Researcher: The target is a YtkA-like domain-containing protein from Solibacillus: MKRLLLTVLLLTGCSAQANETLDVTLNASKSELEAFEPVTITATVMYNGKPIQNDVEIEFELINPTGNAIGSVTPDTSGDGKYAIETSFDGTGIYKVISHVSYGQLHEMPEIEVKLK

The starting binder is an antibody Fv: VH: EVQLVESGGGLVQPGGSLRLSCAASGFSARMAYMNWVRQAPGKGLEWVGEIQPSYRDSTTHYAESVKGRFTISRDDSKNSLYLQMNSLKTEDTAVYYCARLRRPLLVFVTNSPQKDPWGQGTTVTVSS VL: DIVMTQTPLSLSVTPGQPASISCKSSQSLENSFGDSSLNWVLQKPGQSPQRLIYEASNRDSGVPDRFSGSGSGTDFTLKISRVEAEDVGVYYCMQTWDLPTFGQGTKLEIK

The two are predicted to dock like this:
Amino acid sequence: MKRLLLTVLLLTGCSAQANETLDVTLNASKSELEAFEPVTITATVMYNGKPIQNDVEIEFELINPTGNAIGSVTPDTSGDGKYAIETSFDGTGIYKVISHVSYGQLHEMPEIEVKLK
Amino acid sequence: EVQLVESGGGLVQPGGSLRLSCAASGFSARMAYMNWVRQAPGKGLEWVGEIQPSYRDSTTHYAESVKGRFTISRDDSKNSLYLQMNSLKTEDTAVYYCARLRRPLLVFVTNSPQKDPWGQGTTVTVSS
Amino acid sequence: DIVMTQTPLSLSVTPGQPASISCKSSQSLENSFGDSSLNWVLQKPGQSPQRLIYEASNRDSGVPDRFSGSGSGTDFTLKISRVEAEDVGVYYCMQTWDLPTFGQGTKLEIK
């Protein structure tokens, strides 16, 4: 009797871990560019408020101004939860960079726009 | 530290079926362009097909020689890639490799690519 | 499909001498940045393939500097400045501009 009630409470306590958070923010070193001008795109990946480097799955997807995916790249990491690419674009318009991030069962895909004029 | 390991090869009769497996480690297969490449005895490398990342809806493409007979799939929970081969022909006799073959970008990126791993291969023999 | 044509298909080289392998594609592999989606892959005897060169001229990590790739557009060359015994195997060019295709391979042997 008592041990069964304790087991149920432990299972109920495990559901409280559904408060886990994966927070991913994207930043561009410059938001308006000339053609072929380099820009750095950085994702900062936080789990429960702390930067993470291990077991993070991350790819940056690049979208052209007509909305078509043009490819993806695995970012470099400098530690402290930061993942970056340095890139440039050759055509006029608004490009999107989408960061596809997974950590266990948690998934985030923030995006940022970069304008070429 | 990135690694691919194929398994499931063997002897099968023409018209038969076989399923190959590829276990990935050191990277997430669901985030990559994963490929099957084969090599018939004494011959060169031949691309078989691809499966795209999950964020590209896991879209598959196949060489004409296998289209309609082979199916590529992925199990994200096992970080594994599969090749289901049906209606096998003697021409399908080969060593089968799985590989990550990164798609190039139509933009400039200065990041060095990770080494694209190939597995050790698994042998399929289709013979009467 | 993009057809990749290698020459020669077989090459026998005295140790210490140079080797050169040509690869031609049926269409341009060059993007607007001047990079070409051309790779060189080596398969040593009894081993699986491994990439040596990506984007026509960039050596992968750990590849000796006696290997060099050049060319753009449709014409590409792999050079080995001084062939060593460990360089034996079959060399493939592979395009990744579209769905991958391979050249026929060039078998390198030591004389």

How does it sit on the target?

Modeller: The structures and binding effects here are all computed estimates, untested by experiment. HC and LC mark the binder's heavy and light chains, each numbered sequentially.

The third HC loop runs along target E86 to S88, making backbone hydrogen bonds, while HC V107 rests against target I70 and F89. The first two HC loops cover the strands bearing target E57, E59, E61 and H100. LC S32 and F33 meet the loop around target D90.

Researcher: Is binding better after HC M31Y?

Modeller: No, it is predicted to be worse. The methionine lies against target I58, E59 and H100. The tyrosine variant has no reliable pose, so I can only infer that a hydroxyl-bearing ring suits this patch less than a nonpolar chain.

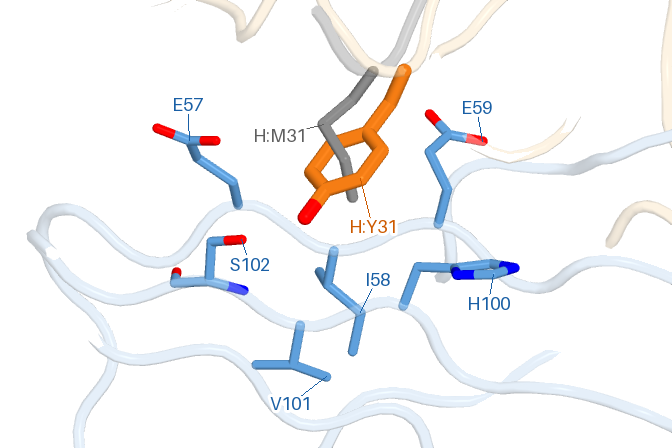
HC M31Y overlaid on the earlier pose near target I58, E59 and H100, with the old side chain gray, the new one orange and target residues blue. Only one of the repeated predictions is pictured each time, with dashes for its possible hydrogen bonds; the text counts only contacts that most of the models share.

Researcher: Does LC F33M bind more tightly or more loosely than the incumbent, our best design so far?

Modeller: Far more loosely, by prediction. The phenylalanine sits against target F36, S88, F89 and D90. Methionine's placement is uncertain, but a flexible chain probably cannot replace a flat ring beside two aromatic neighbours.

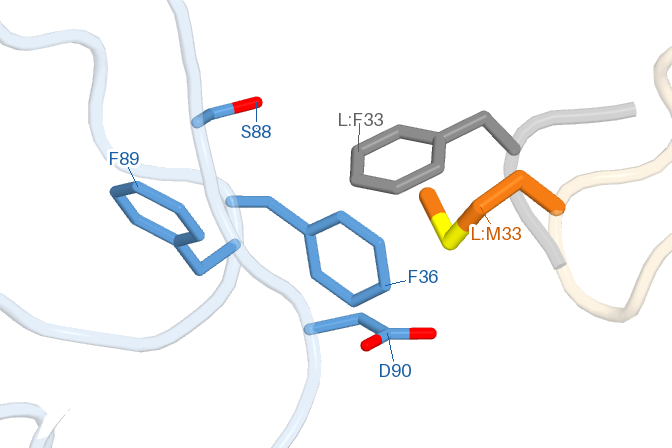
LC F33M overlaid on the earlier pose, with target F36, S88, F89 and D90.

Researcher: Does HC M31H strengthen, weaken or preserve binding?

Modeller: It weakens it greatly, by this estimate. No dependable contacts emerge for histidine. Its polar ring may be a poor substitute for methionine's packing against target I58 and its neighbours.

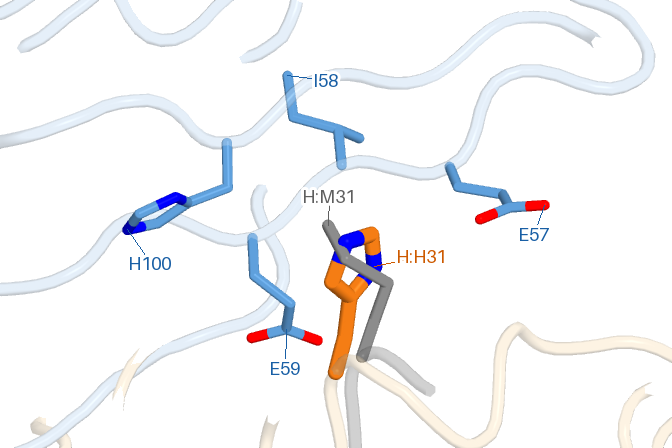
HC M31H overlaid on the earlier pose, with target E57, I58, E59 and H100.

Researcher: Is binding better after LC S32T?

Modeller: No, the prediction is worse. Serine hydrogen-bonds to target D90. Threonine keeps a hydroxyl, and its extra methyl might hinder that bond, but its position is too uncertain to tell.

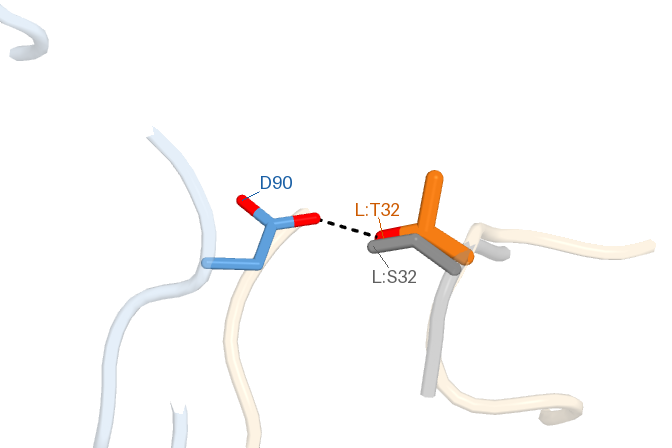
LC S32T beside target D90.

Researcher: This round pairs HC R56H with HC V109G. Tighter or looser?

Modeller: Much looser, as modelled. HC R56 forms a salt bridge with target E61, and HC V109 leans on target V73. Neither replacement can be placed confidently. Histidine is shorter and mostly neutral, while glycine has no side chain to pack, so either or both could be responsible.

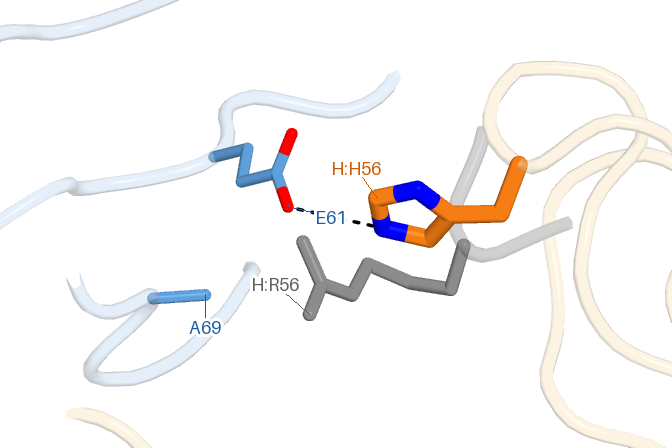
HC R56H with target E61 and A69.

Researcher: What is your estimate for HC S28N?

Modeller: Binding is expected to weaken sharply. Serine fits against target E57 and hydrogen-bonds to it. Asparagine can also donate hydrogen bonds, but it has no settled pose here, and its longer reach may not suit the spacing.

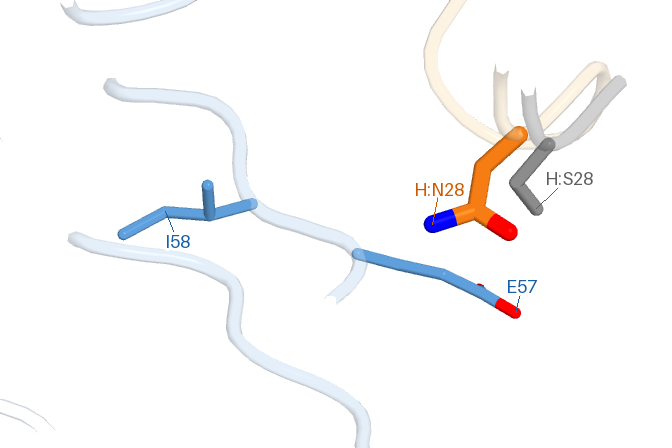
HC S28N overlaid on the earlier pose, with target E57 and I58.

Researcher: Is binding better after HC S112K?

Modeller: Yes, far better in the prediction, and this becomes the incumbent. Serine only grazes target D76, and lysine makes no lasting contact. Nearby, HC N111 gains packing against target V73, while HC T110 loses a hydrogen bond to target E86. Those shifts do not explain so large a gain. A positive charge may simply suit this acidic surface.

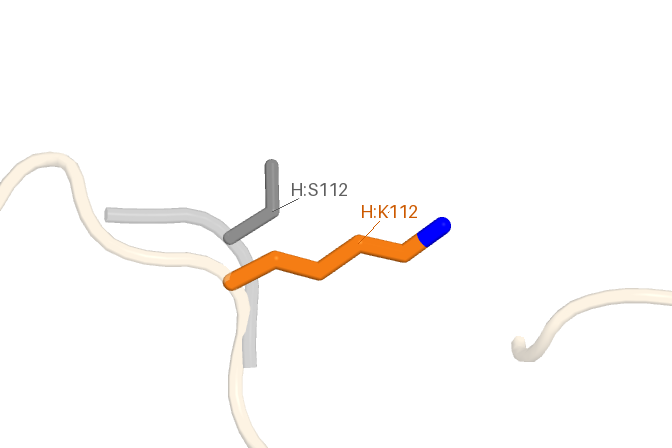
HC S112K, with no target residue close enough to be drawn.

Researcher: Do HC Y55F and HC R103P together bind more tightly or more loosely than that incumbent?

Modeller: More tightly, by prediction, so both carry forward. The ring at HC 55 still lies against target E59, E61 and H100, giving up only its hydrogen bond to target S72. Neither residue at HC 103 holds a target contact, and HC M31 adds packing against target V101. Proline might stiffen the loop, or phenylalanine might be easier to bury, but this round cannot separate them.

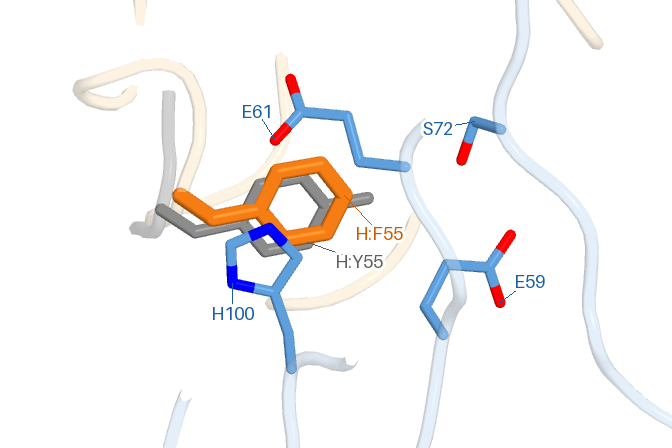
HC Y55F with target E59, E61, S72 and H100.

Researcher: Does HC V107Q strengthen, weaken or preserve binding?

Modeller: It weakens it greatly, by this estimate. In the incumbent, valine nestles against target L62, I70 and F89. Glutamine touches the same residues and adds a hydrogen bond to the backbone of target S88, while HC M31 loses target V101. Burying a polar amide among hydrophobic side chains probably costs more than the new bond returns.

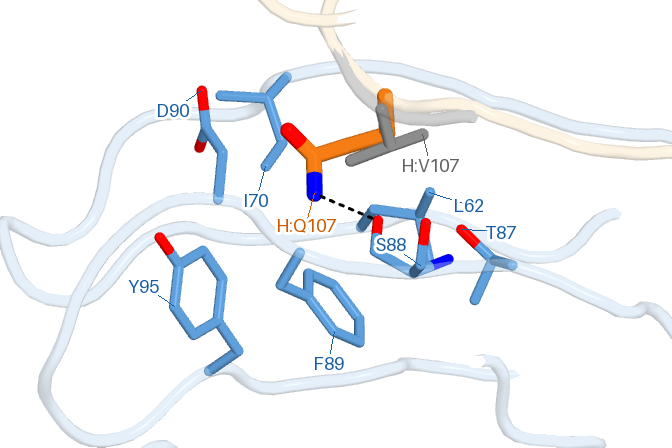
HC V107Q with target L62, I70, S88 and F89.

Researcher: Is binding better with HC S28R plus LC F33V?

Modeller: No, it is predicted to be far worse. Arginine still touches target E57 but loses serine's hydrogen bond, and no salt bridge replaces it. Valine merely brushes target F36, giving up the ring's packing against target S88, F89 and D90. Elsewhere, HC T110 gains a bond to the backbone of target E86, and HC M31 loses target V101. Both mutated sites lose contacts, so neither takes the blame alone.

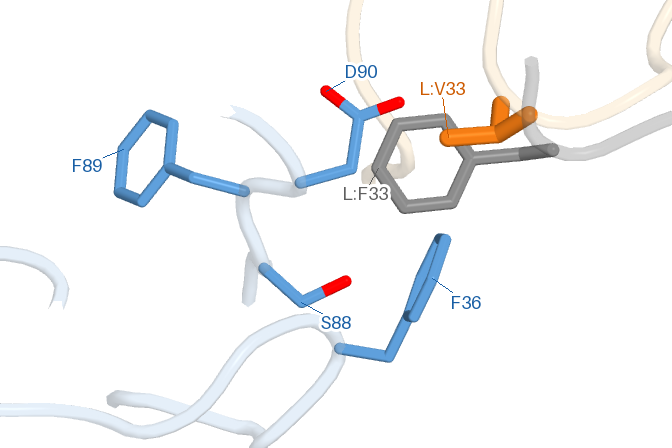
LC F33V with target F36, S88, F89 and D90.

Researcher: Does HC F108K bind more tightly or more loosely?

Modeller: More tightly, as computed, and it joins the incumbent. Both residues use their backbone to hydrogen-bond with target T87 and S88, so the contacts do not explain the gain. Lysine plausibly suits an exposed position near an acidic target better than a hydrophobic ring does.

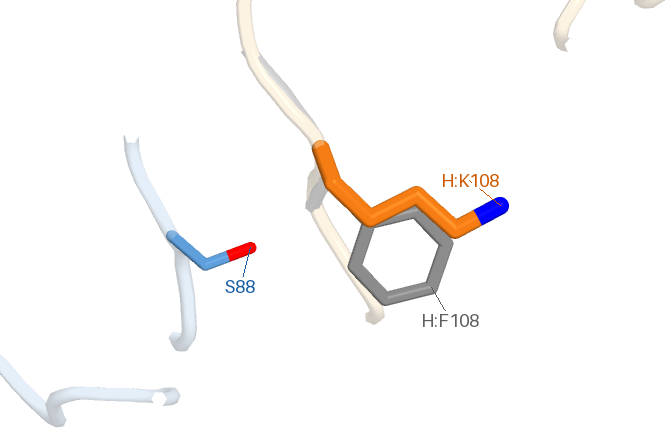
HC F108K beside target S88.

Researcher: What is your estimate for HC M31F?

Modeller: Predicted binding is about preserved, and the incumbent keeps methionine. Phenylalanine retains target E57, I58 and H100, trading V101 for E59. That suggests tyrosine and histidine suffer from polarity more than from ring shape, although those variants have an earlier background.

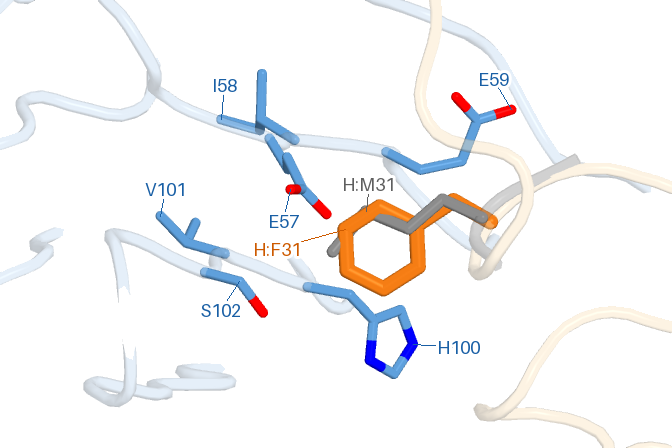
HC M31F with target E57, I58, E59, H100 and V101.

Researcher: Is binding better after HC Q114T?

Modeller: Not better; the prediction is essentially unchanged, so glutamine stays. It has no persistent contact in the incumbent, whereas threonine rests on target T74. That extra touch seems to be worth little.

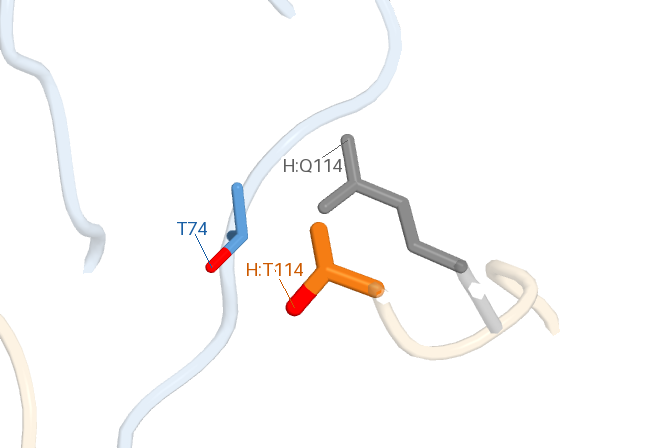
HC Q114T beside target T74.

Researcher: Is HC F55L with LC F33W tighter or looser?

Modeller: Looser, by prediction. Leucine keeps target E61 and H100, loses E59 and reaches I98 and M109. Tryptophan keeps phenylalanine's partners and adds a hydrogen bond to target S88.

The first HC loop also changes its contacts. HC S28 swaps packing for a backbone hydrogen bond to target E57, HC R30 loses its salt bridge to target E57 while settling against H107, and HC M31 trades target I58 for S102. These losses may outweigh the additions, but neither mutation is isolated.

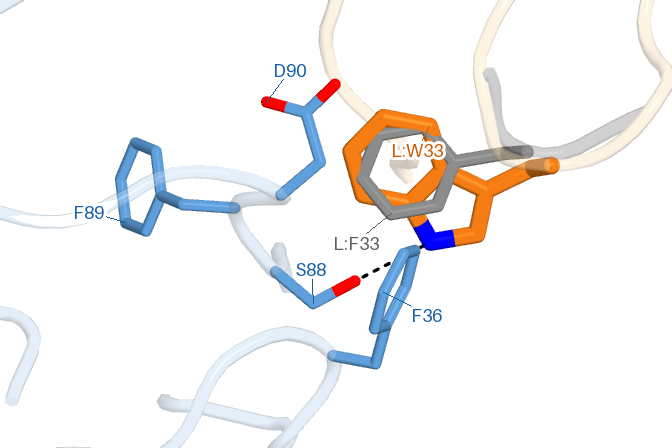
LC F33W with target F36, S88, F89 and D90.

Researcher: Does HC N111K strengthen, weaken or preserve binding?

Modeller: It roughly preserves it, by this estimate, so asparagine stays. Asparagine hydrogen-bonds to target D76 and the backbone of A84 and E86, and lies against D76 and I85. Lysine instead meets target V73 and bonds to the backbone of T74, while HC R100 gains a bond to target T74. The new contacts may offset the lost ones.

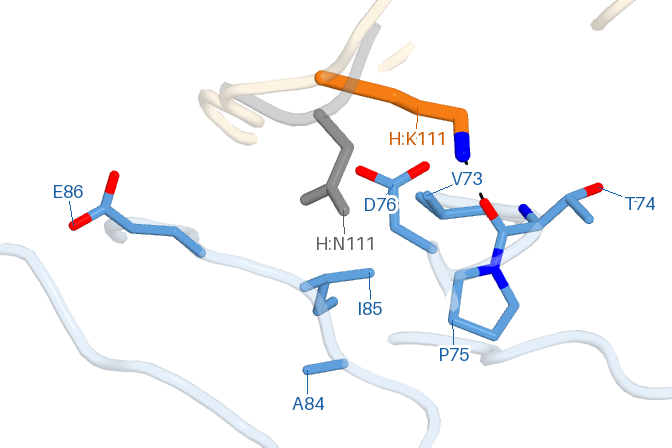
HC N111K with target V73, T74, D76, A84, I85 and E86.

Researcher: Which design is best overall?

Modeller: The one carrying HC Y55F, R103P, F108K and S112K, with LC unchanged. It is predicted to bind far better than the start, with a confidently modelled interface: VH: EVQLVESGGGLVQPGGSLRLSCAASGFSARMAYMNWVRQAPGKGLEWVGEIQPSFRDSTTHYAESVKGRFTISRDDSKNSLYLQMNSLKTEDTAVYYCARLRPPLLVKVTNKPQKDPWGQGTTVTVSS VL: DIVMTQTPLSLSVTPGQPASISCKSSQSLENSFGDSSLNWVLQKPGQSPQRLIYEASNRDSGVPDRFSGSGSGTDFTLKISRVEAEDVGVYYCMQTWDLPTFGQGTKLEIK

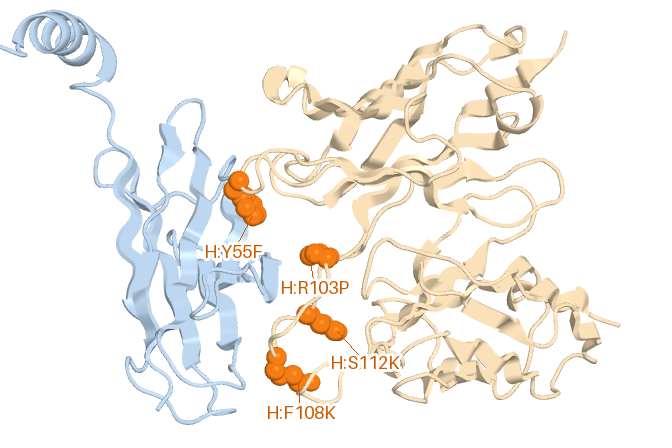
The final complex, with the target pale blue, the binder pale orange and side chains that differ from the start as orange spheres.

Researcher: What does this target want from a binder?

Modeller: The predictions favor a third HC loop whose backbone, at HC 106, 108 and 110, pairs with target I70, S88 and E86. Around target F89, they favor hydrophobic valine at HC 107 and aromatic phenylalanine at LC 33. Over target H100, they favor nonpolar methionine or phenylalanine at HC 31, and small serines suit HC 28 and LC 32, beside target E57 and D90.

The best design also has phenylalanine at HC 55 and arginine at HC 56 by target E61, valine at HC 109 and proline at HC 103, though the evidence for these comes only from paired mutations. Lysine is favored at HC 108 and 112, possibly for its charge, while HC 111 and 114 show some tolerance.

The predictions argue against polar side chains at HC 31 and 107, enlarging those serines, and removing the ring at LC 33. An added hydrogen bond is not by itself a sign of better predicted binding.